# Shaping a minibinder for an ArsR family regulator

A tryptophan sits partway along a helix near the end of the target, a DNA-binding transcriptional regulator of the ArsR family. Around it lie leucines and other aromatic residues, with charged side chains farther along the helix. A 64-residue helical minibinder is modelled against this surface. All structures and binding effects here are computed, so experiments might tell a different story.

Target sequence: MLTTTFGALADPTRLAIVSRLSRGEATMGELAEPHRITLPAMTKHVGVLVDAGLVTRRKVGRMVVCTIRPEAFSEVEEWLGDLTSYWNSTVDRLEELLRGGGDGHRGQD

Starting binder: MSKEEKMEKFIEYLLRPGVIVPEFEAATFLNGLNISLEELLEFREEFNETAAEILEYSREIRSQ

Folding the sequences together gives this model.
């Protein structure tokens, strides 16, 4: 779930889709037009967002209407803040370990 | 395995629910994937920029 949500939002097009849907629902065609991409390509992007639980879609006649799930984003905000903190701390320690593996630059104690 | 696939596996390894991975174990896993320190640091910057953008959009959505 965590890596799926991050992967879903780690794309400029998908971030733009989320931004557009935060202002109200839109059809697949309405989402695709500003990005000048095909409907199959937009369907793939939206599918990633749906699989991550961030967007829902429904058929209305021959159109597909997409809607944001704003409650999903409050959960994203909390875990991503904690995740970013843990991730950066871990990478900092890895950098120290890997740079100092043959050097011995250790803090005093 | 592609660079993106390696990083996805590494992230999945670190972020397992209920697990805190010590840096020595993380380094072992990183080496097993043949990820260089340089590649890791490049990915960290990309991750942090993307995370900041996601957080900014999330706050905007919630402040509607």
């Amino acid at each position: 779930m965590l890596t799926t949500t991050f992967g879903a939002l780690a794309d400029p097009t998908r971030l733009a889709i989320v931004s557009r849907l935060s202002r109200g629902e839109a059809t697949m065609g309405e989402l695709a037009e500003p990005h000048r991409i095909t409907l199959p390509a937009m369907t793939k992007h939206v599918g990633v967002l749906v699989d991550a639980g961030l967007v829902t879609r429904r058929k209305v006649g021959r159109m597909v209407v997409c809607t944001i799930r704003p409650e999903a984003f409050s959960e994203v905000e909390e875990w991503l803040g904690d995740l970013t903190s843990y991730w950066n701390s871990t990478v900092d320690r890895l950098e120290e370990l890997l740079r100092g593996g043959g050097d011995g630059h250790r803090g005093q104690d | 395995m592609s660079k993106e696939e390696k990083m996805e596996k590494f992230i999945e390894y670190l972020l397992r629910p209920g697990v805190i991975v010590p840096e020595f174990e993380a380094a072992t896993f990183l080496n097993g994937l043949n990820i260089s320190l340089e590649e890791l640091l490049e990915f960290r910057e990309e991750f942090n920029e993307t995370a900041a953008e996601i957080l900014e959009y999330s706050r905007e959505i919630r402040s509607q």

The tryptophan is the target's W87. Each variant adds swaps to the running best and is compared with it. Swaps arrive in pairs, so neither one can take sole credit or blame.

## 1. L41F and F47H

With L41F and F47H, both in the binder's third helix, predicted affinity falls. The variant cannot be placed reliably, leaving only the old contacts as clues. L41 rests against the target's E95, while F47 nestles among target residues F6, L83 and W87. A smaller, more polar histidine probably suits that oily patch less well. The starting design stays.

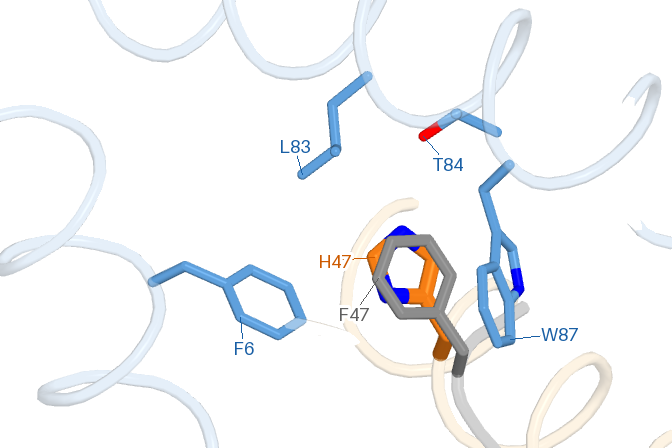
F47H beside target residues F6, L83, T84 and W87, with the old side chain gray, the new one orange and the target's residues blue. Only one of the repeated predictions is pictured each time, with dashes for its possible hydrogen bonds; only those that persist from model to model count as bonds in the text.

## 2. I20F and I54W

The variant carrying I20F and I54W scores below the starting design, again without a trustworthy pose. The binder's I20, in a loop, only grazes the target's Y86, but I54 in the third helix fits against the target's L9 and L80. Tryptophan may be too bulky for that space.

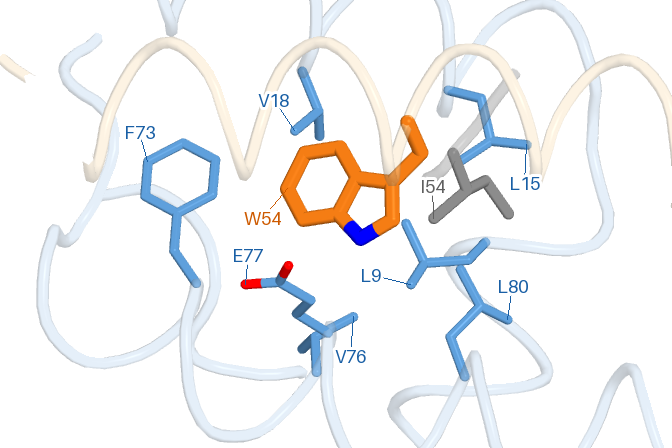
I54W amid target residues including L9, L15, F73, V76 and L80.

## 3. L15R and R44L

Combining L15R and R44L is computed to be strongly unfavorable, and the binder's placement becomes uncertain. L15, in its first helix, lies against the target's L83 and Y86. R44, in its third, forms salt bridges to the target's D92 and E95. The pair plausibly hurts twice, putting charge on a hydrophobic surface and removing it from an acidic one.

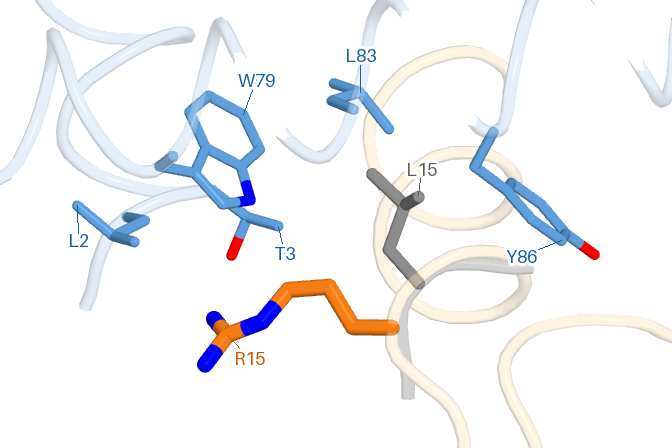
L15R near target residues T3, W79, L83 and Y86.

## 4. M7L and L55R

M7L and L55R raise predicted affinity, and this variant becomes the running best. Position 7 in the first helix has no steady target contact before or after. In the third helix, R55 keeps the leucine's contacts with the target's E77 and L80, reaches G81 and adds a salt bridge to E77. Arginine likely suits this spot because its hydrocarbon stem can cover nonpolar surface while its tip meets the acid.

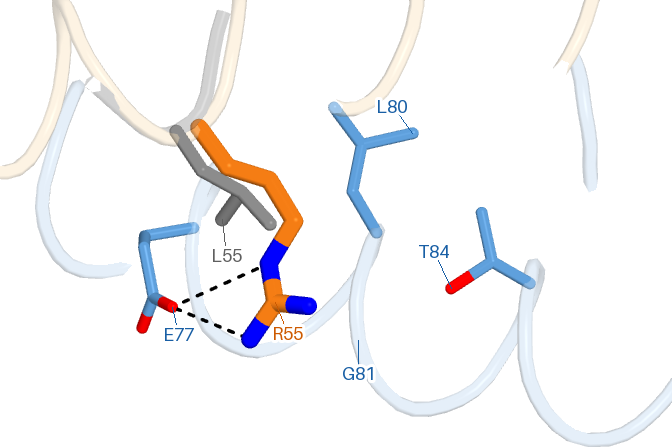
L55R with target residues E77, L80, G81 and T84.

## 5. L41H and R55H

Predicted affinity drops sharply with L41H and R55H, and no dependable complex emerges. Histidine is shorter than arginine and mostly uncharged at neutral pH, so it probably cannot maintain the bridge to the target's E77. The binder also gives up the leucine lying against the target's E95.

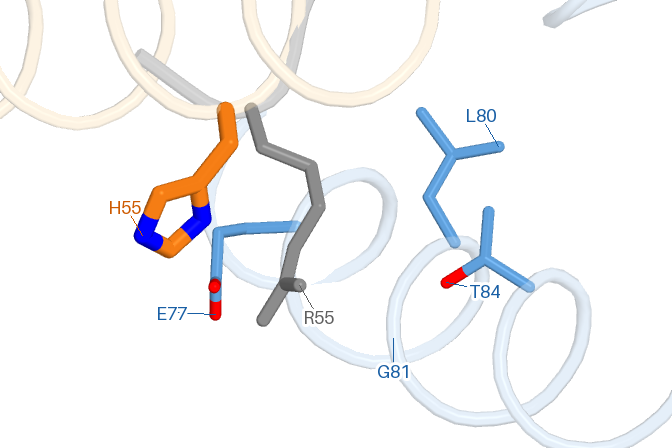
R55H, laid onto the earlier design's pose, with target residues E77, L80, G81 and T84.

## 6. F24Y and N48Y

F24Y and N48Y together score far below the running best, with the pose unresolved. The binder's F24, in the second helix, touches the target's L97, and N48, in the third, hydrogen-bonds to the target's N88. A large ring at 48 may disrupt that compact polar pairing, while a hydroxyl at 24 may be unwelcome beside leucine.

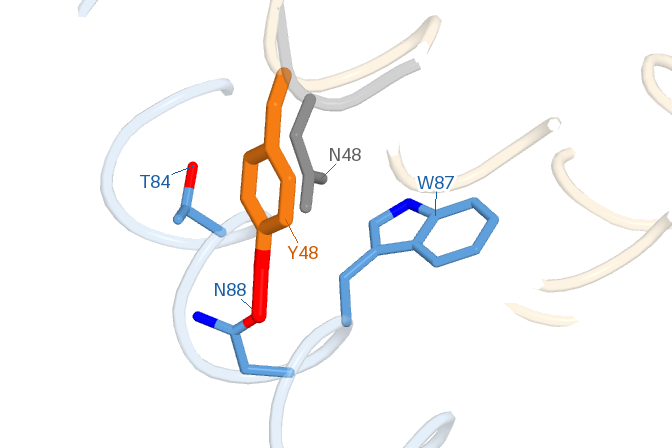
N48Y near target residues T84, W87 and N88.

## 7. E23D and Y57L

For E23D with Y57L, predicted affinity rises, and both swaps are carried forward. In the second helix, the shorter D23 retains the salt bridge to the target's R93 but loses contact with L97. In the third, L57 meets the target's V18 and S19, where tyrosine met L15 and S19. Leucine may fit this surface more neatly. Elsewhere, the binder's F47 gains contact with the target's T84, though other contacts disappear.

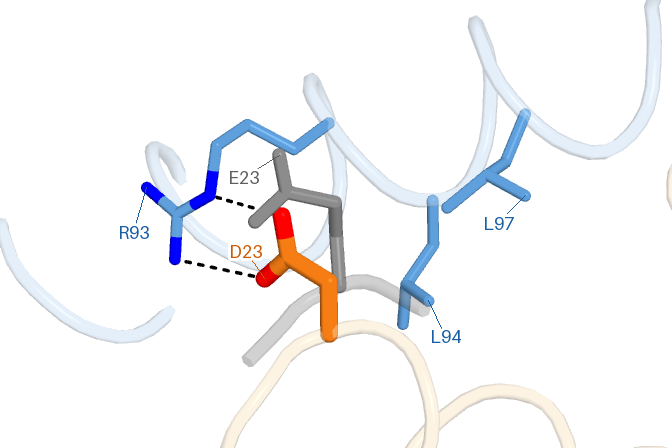
E23D beside target residues R93, L94 and L97.

## 8. R44M and I54T

Swapping in R44M and I54T lowers predicted affinity. M44 touches the target's W87, N88 and V91, but cannot form the salt bridges to D92 and E95. T54 still meets the target's L9 and L80 and trades F6 for L15, bringing a hydroxyl into nonpolar surroundings. The new contacts apparently fail to repay the lost charge pairing and hydrophobic fit.

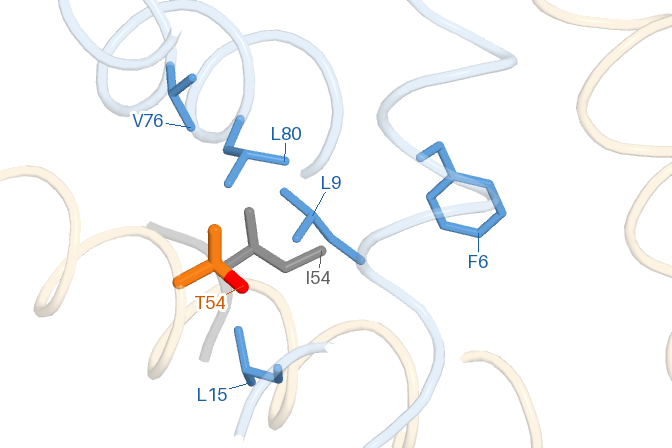
I54T among target residues F6, L9, L15, V76 and L80.

## 9. L41F and R55A

The pairing of L41F and R55A is computed to be unfavorable. F41 makes no steady target contact, whereas leucine reached E95. A55 only brushes the target's L80, giving up G81 and the bridge to E77. Both positions lose their hold, which probably explains the decline.

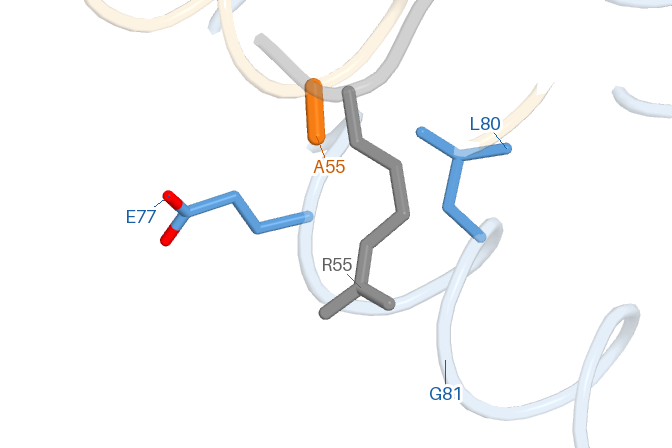
R55A with target residues E77, L80 and G81.

## 10. F47D and S58I

With F47D and S58I, the design scores below the running best. D47 hydrogen-bonds to the target's W87 but loses the ring's broad contact with F6, L83, T84 and W87. Farther along the third helix, I58 touches the target's F73, V76 and E77, yet lacks serine's hydrogen bond to the F73 backbone. A hydrogen bond at 47 seems a poor trade for burying an aromatic ring.

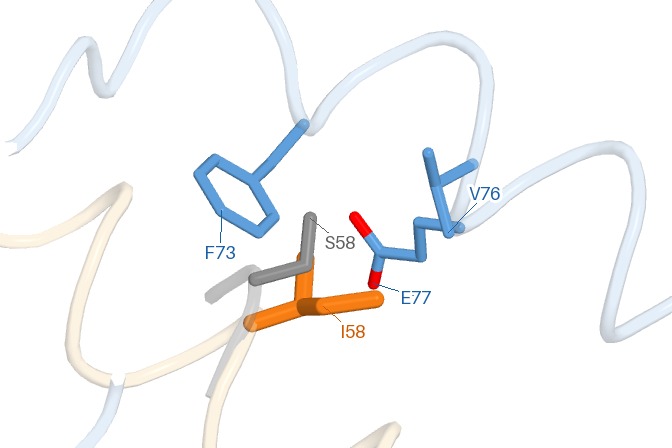
S58I next to target residues F73, V76 and E77.

## 11. E8I and F43M

E8I and F43M are computed to be favorable and join the running best. The glutamate in the first helix had no steady target contact, but I8 reaches the target's F6, which plausibly adds hydrophobic burial. In the third helix, M43 lies against the target's W87, as phenylalanine did. Its flexibility may help, although the contacts show no advantage.

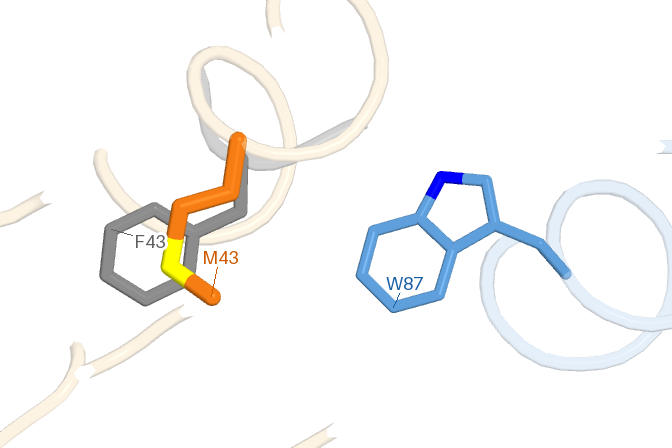
F43M against the target's W87.

## 12. D23K and R44K

Under D23K and R44K, predicted affinity falls steeply. K23 loses the salt bridge to the target's R93, now a like charge, and only skims L94 and L97. K44 keeps the target's V91 and the bridge to D92, but lets go of E95. Arginine's broad, forked tip may span these acids in a way that lysine cannot.

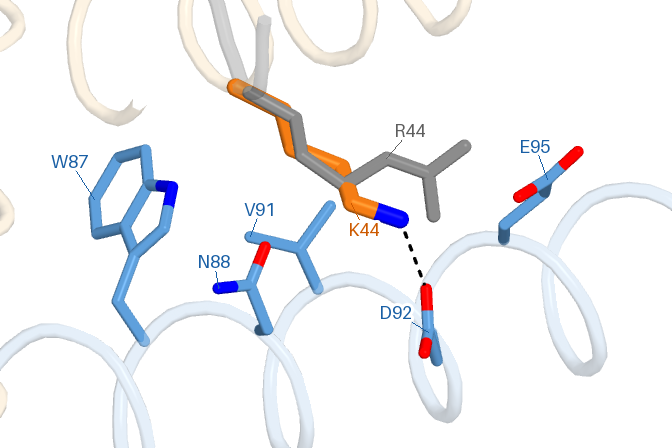
R44K with target residues W87, N88, V91, D92 and E95.

## 13. R44Y and R55K

R44Y plus R55K scores far below the running best, and the model cannot settle on a pose. Tyrosine offers no positive charge to the target's D92 and E95. Lysine keeps the charge at 55 but may not reproduce the arginine's hold, which in the running best includes a hydrogen bond to the backbone of the target's E77.

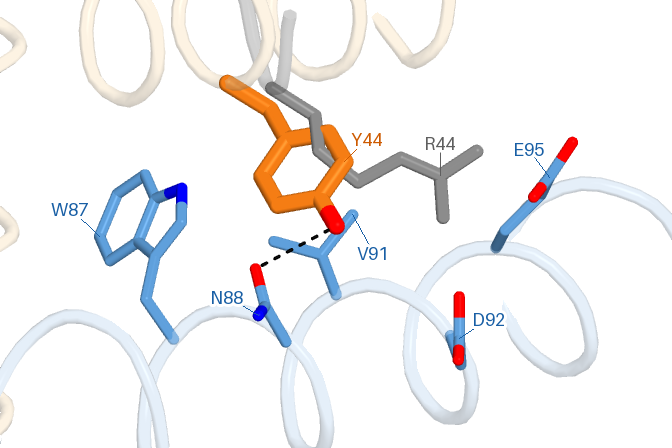
R44Y near target residues W87, N88, V91, D92 and E95.

## 14. R44L and R55H

A large fall in predicted affinity follows R44L and R55H, again with no reliable placement. Each swap has appeared in another variant that scored far lower. Together they remove the arginines facing the target's D92 and E95 on one side and E77 on the other, likely loosening the third helix at both points.

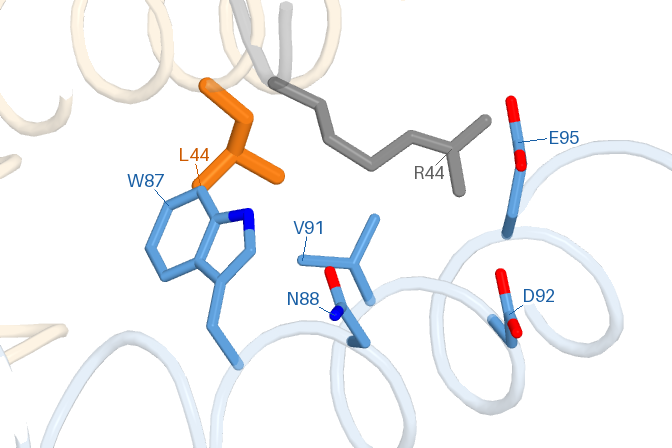
R44L near target residues W87, N88, V91, D92 and E95.

## 15. E4R and L15A

E4R and L15A, both in the first helix, lift predicted affinity greatly and are kept. The glutamate hardly reached the target's A10 and D11, whereas R4 lies against A10 and hydrogen-bonds to its backbone. A15 gives up the target's Y86, keeps L83 and gains a backbone hydrogen bond to T3. The binder's E12 also reaches the target's T4, and V21 regains a backbone hydrogen bond to Y86. A small side chain at 15 may let the helix settle closer, which would also fit the poor showing of the L15R variant.

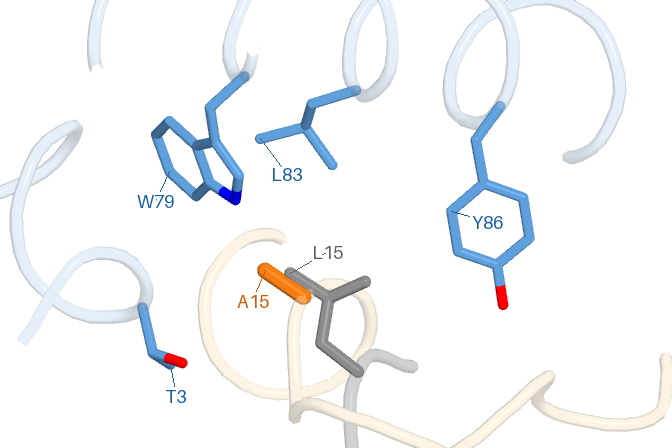
L15A with target residues T3, W79, L83 and Y86.

## 16. E53K and L57Y

Predicted affinity declines with E53K and L57Y in the third helix. K53 makes firmer contact with the target's L15 than glutamate did. The restored Y57 touches the target's L15 and S19 but misses V18. This mirrors variant 7 and suggests that leucine is the better shape here.

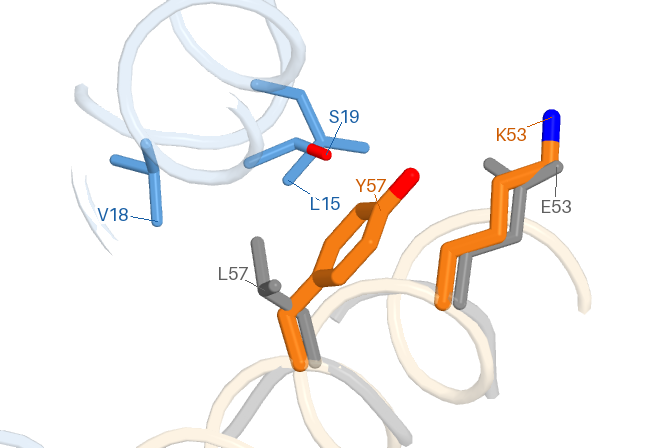
L57Y and E53K beside target residues L15, V18 and S19.

## 17. M43F and I54L

The swaps M43F and I54L are computed to be strongly unfavorable. Local contacts do little to explain this: F43 still meets the target's W87, and L54 keeps F6, L9 and L80 while adding L15. The first helix, however, loses the binder's L7 contact with target F6, its E12 contact with T4 and its A15 hydrogen bond to T3. Small changes of shape in the third helix may nudge the first out of place.

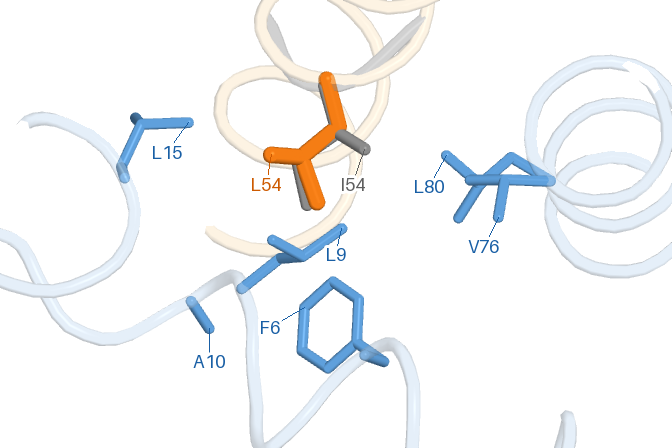
I54L among target residues F6, L9, A10, L15, V76 and L80.

## What the target wants

The best design overall is variant 15, carrying E4R, M7L, E8I, L15A, E23D, F43M, L55R and Y57L. It scores far above the start, and its interface is predicted with confidence.

Final binder: MSKREKLIKFIEYLARPGVIVPDFEAATFLNGLNISLEELLEMREEFNETAAEIRELSREIRSQ

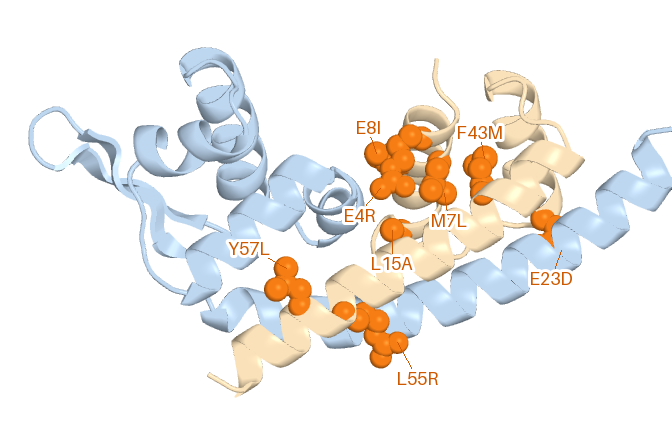
The final complex, with the target pale blue, the binder pale orange and side chains that differ from the start as orange spheres.

The predictions favor a hydrophobic center around the target's W87 and F6, supplied by binder residues L7, I8, F10, I11, L14, M43 and F47. They favor isoleucine at 54 against the target's L9 and L80, and leucine at 57 against V18. Binder leucines 37, 40 and 41 extend the interface along the target's last helix.

Around that center, the favored binder matches charges: R44 faces the target's D92 and E95, R55, R59 and R62 gather at E77, and D23 meets R93. Its N48 pairs with the target's N88. In the first helix, a long R4 and a small A15 accompany hydrogen bonds to the target's A10 and T3.

With the caution that no swap is tested alone, the predictions argue against replacing the arginines at 44 and 55, even with lysine. They also disfavor polar residues at 47, reshaping 54, rings at 41 and 48, and positive charge at 15 or 23.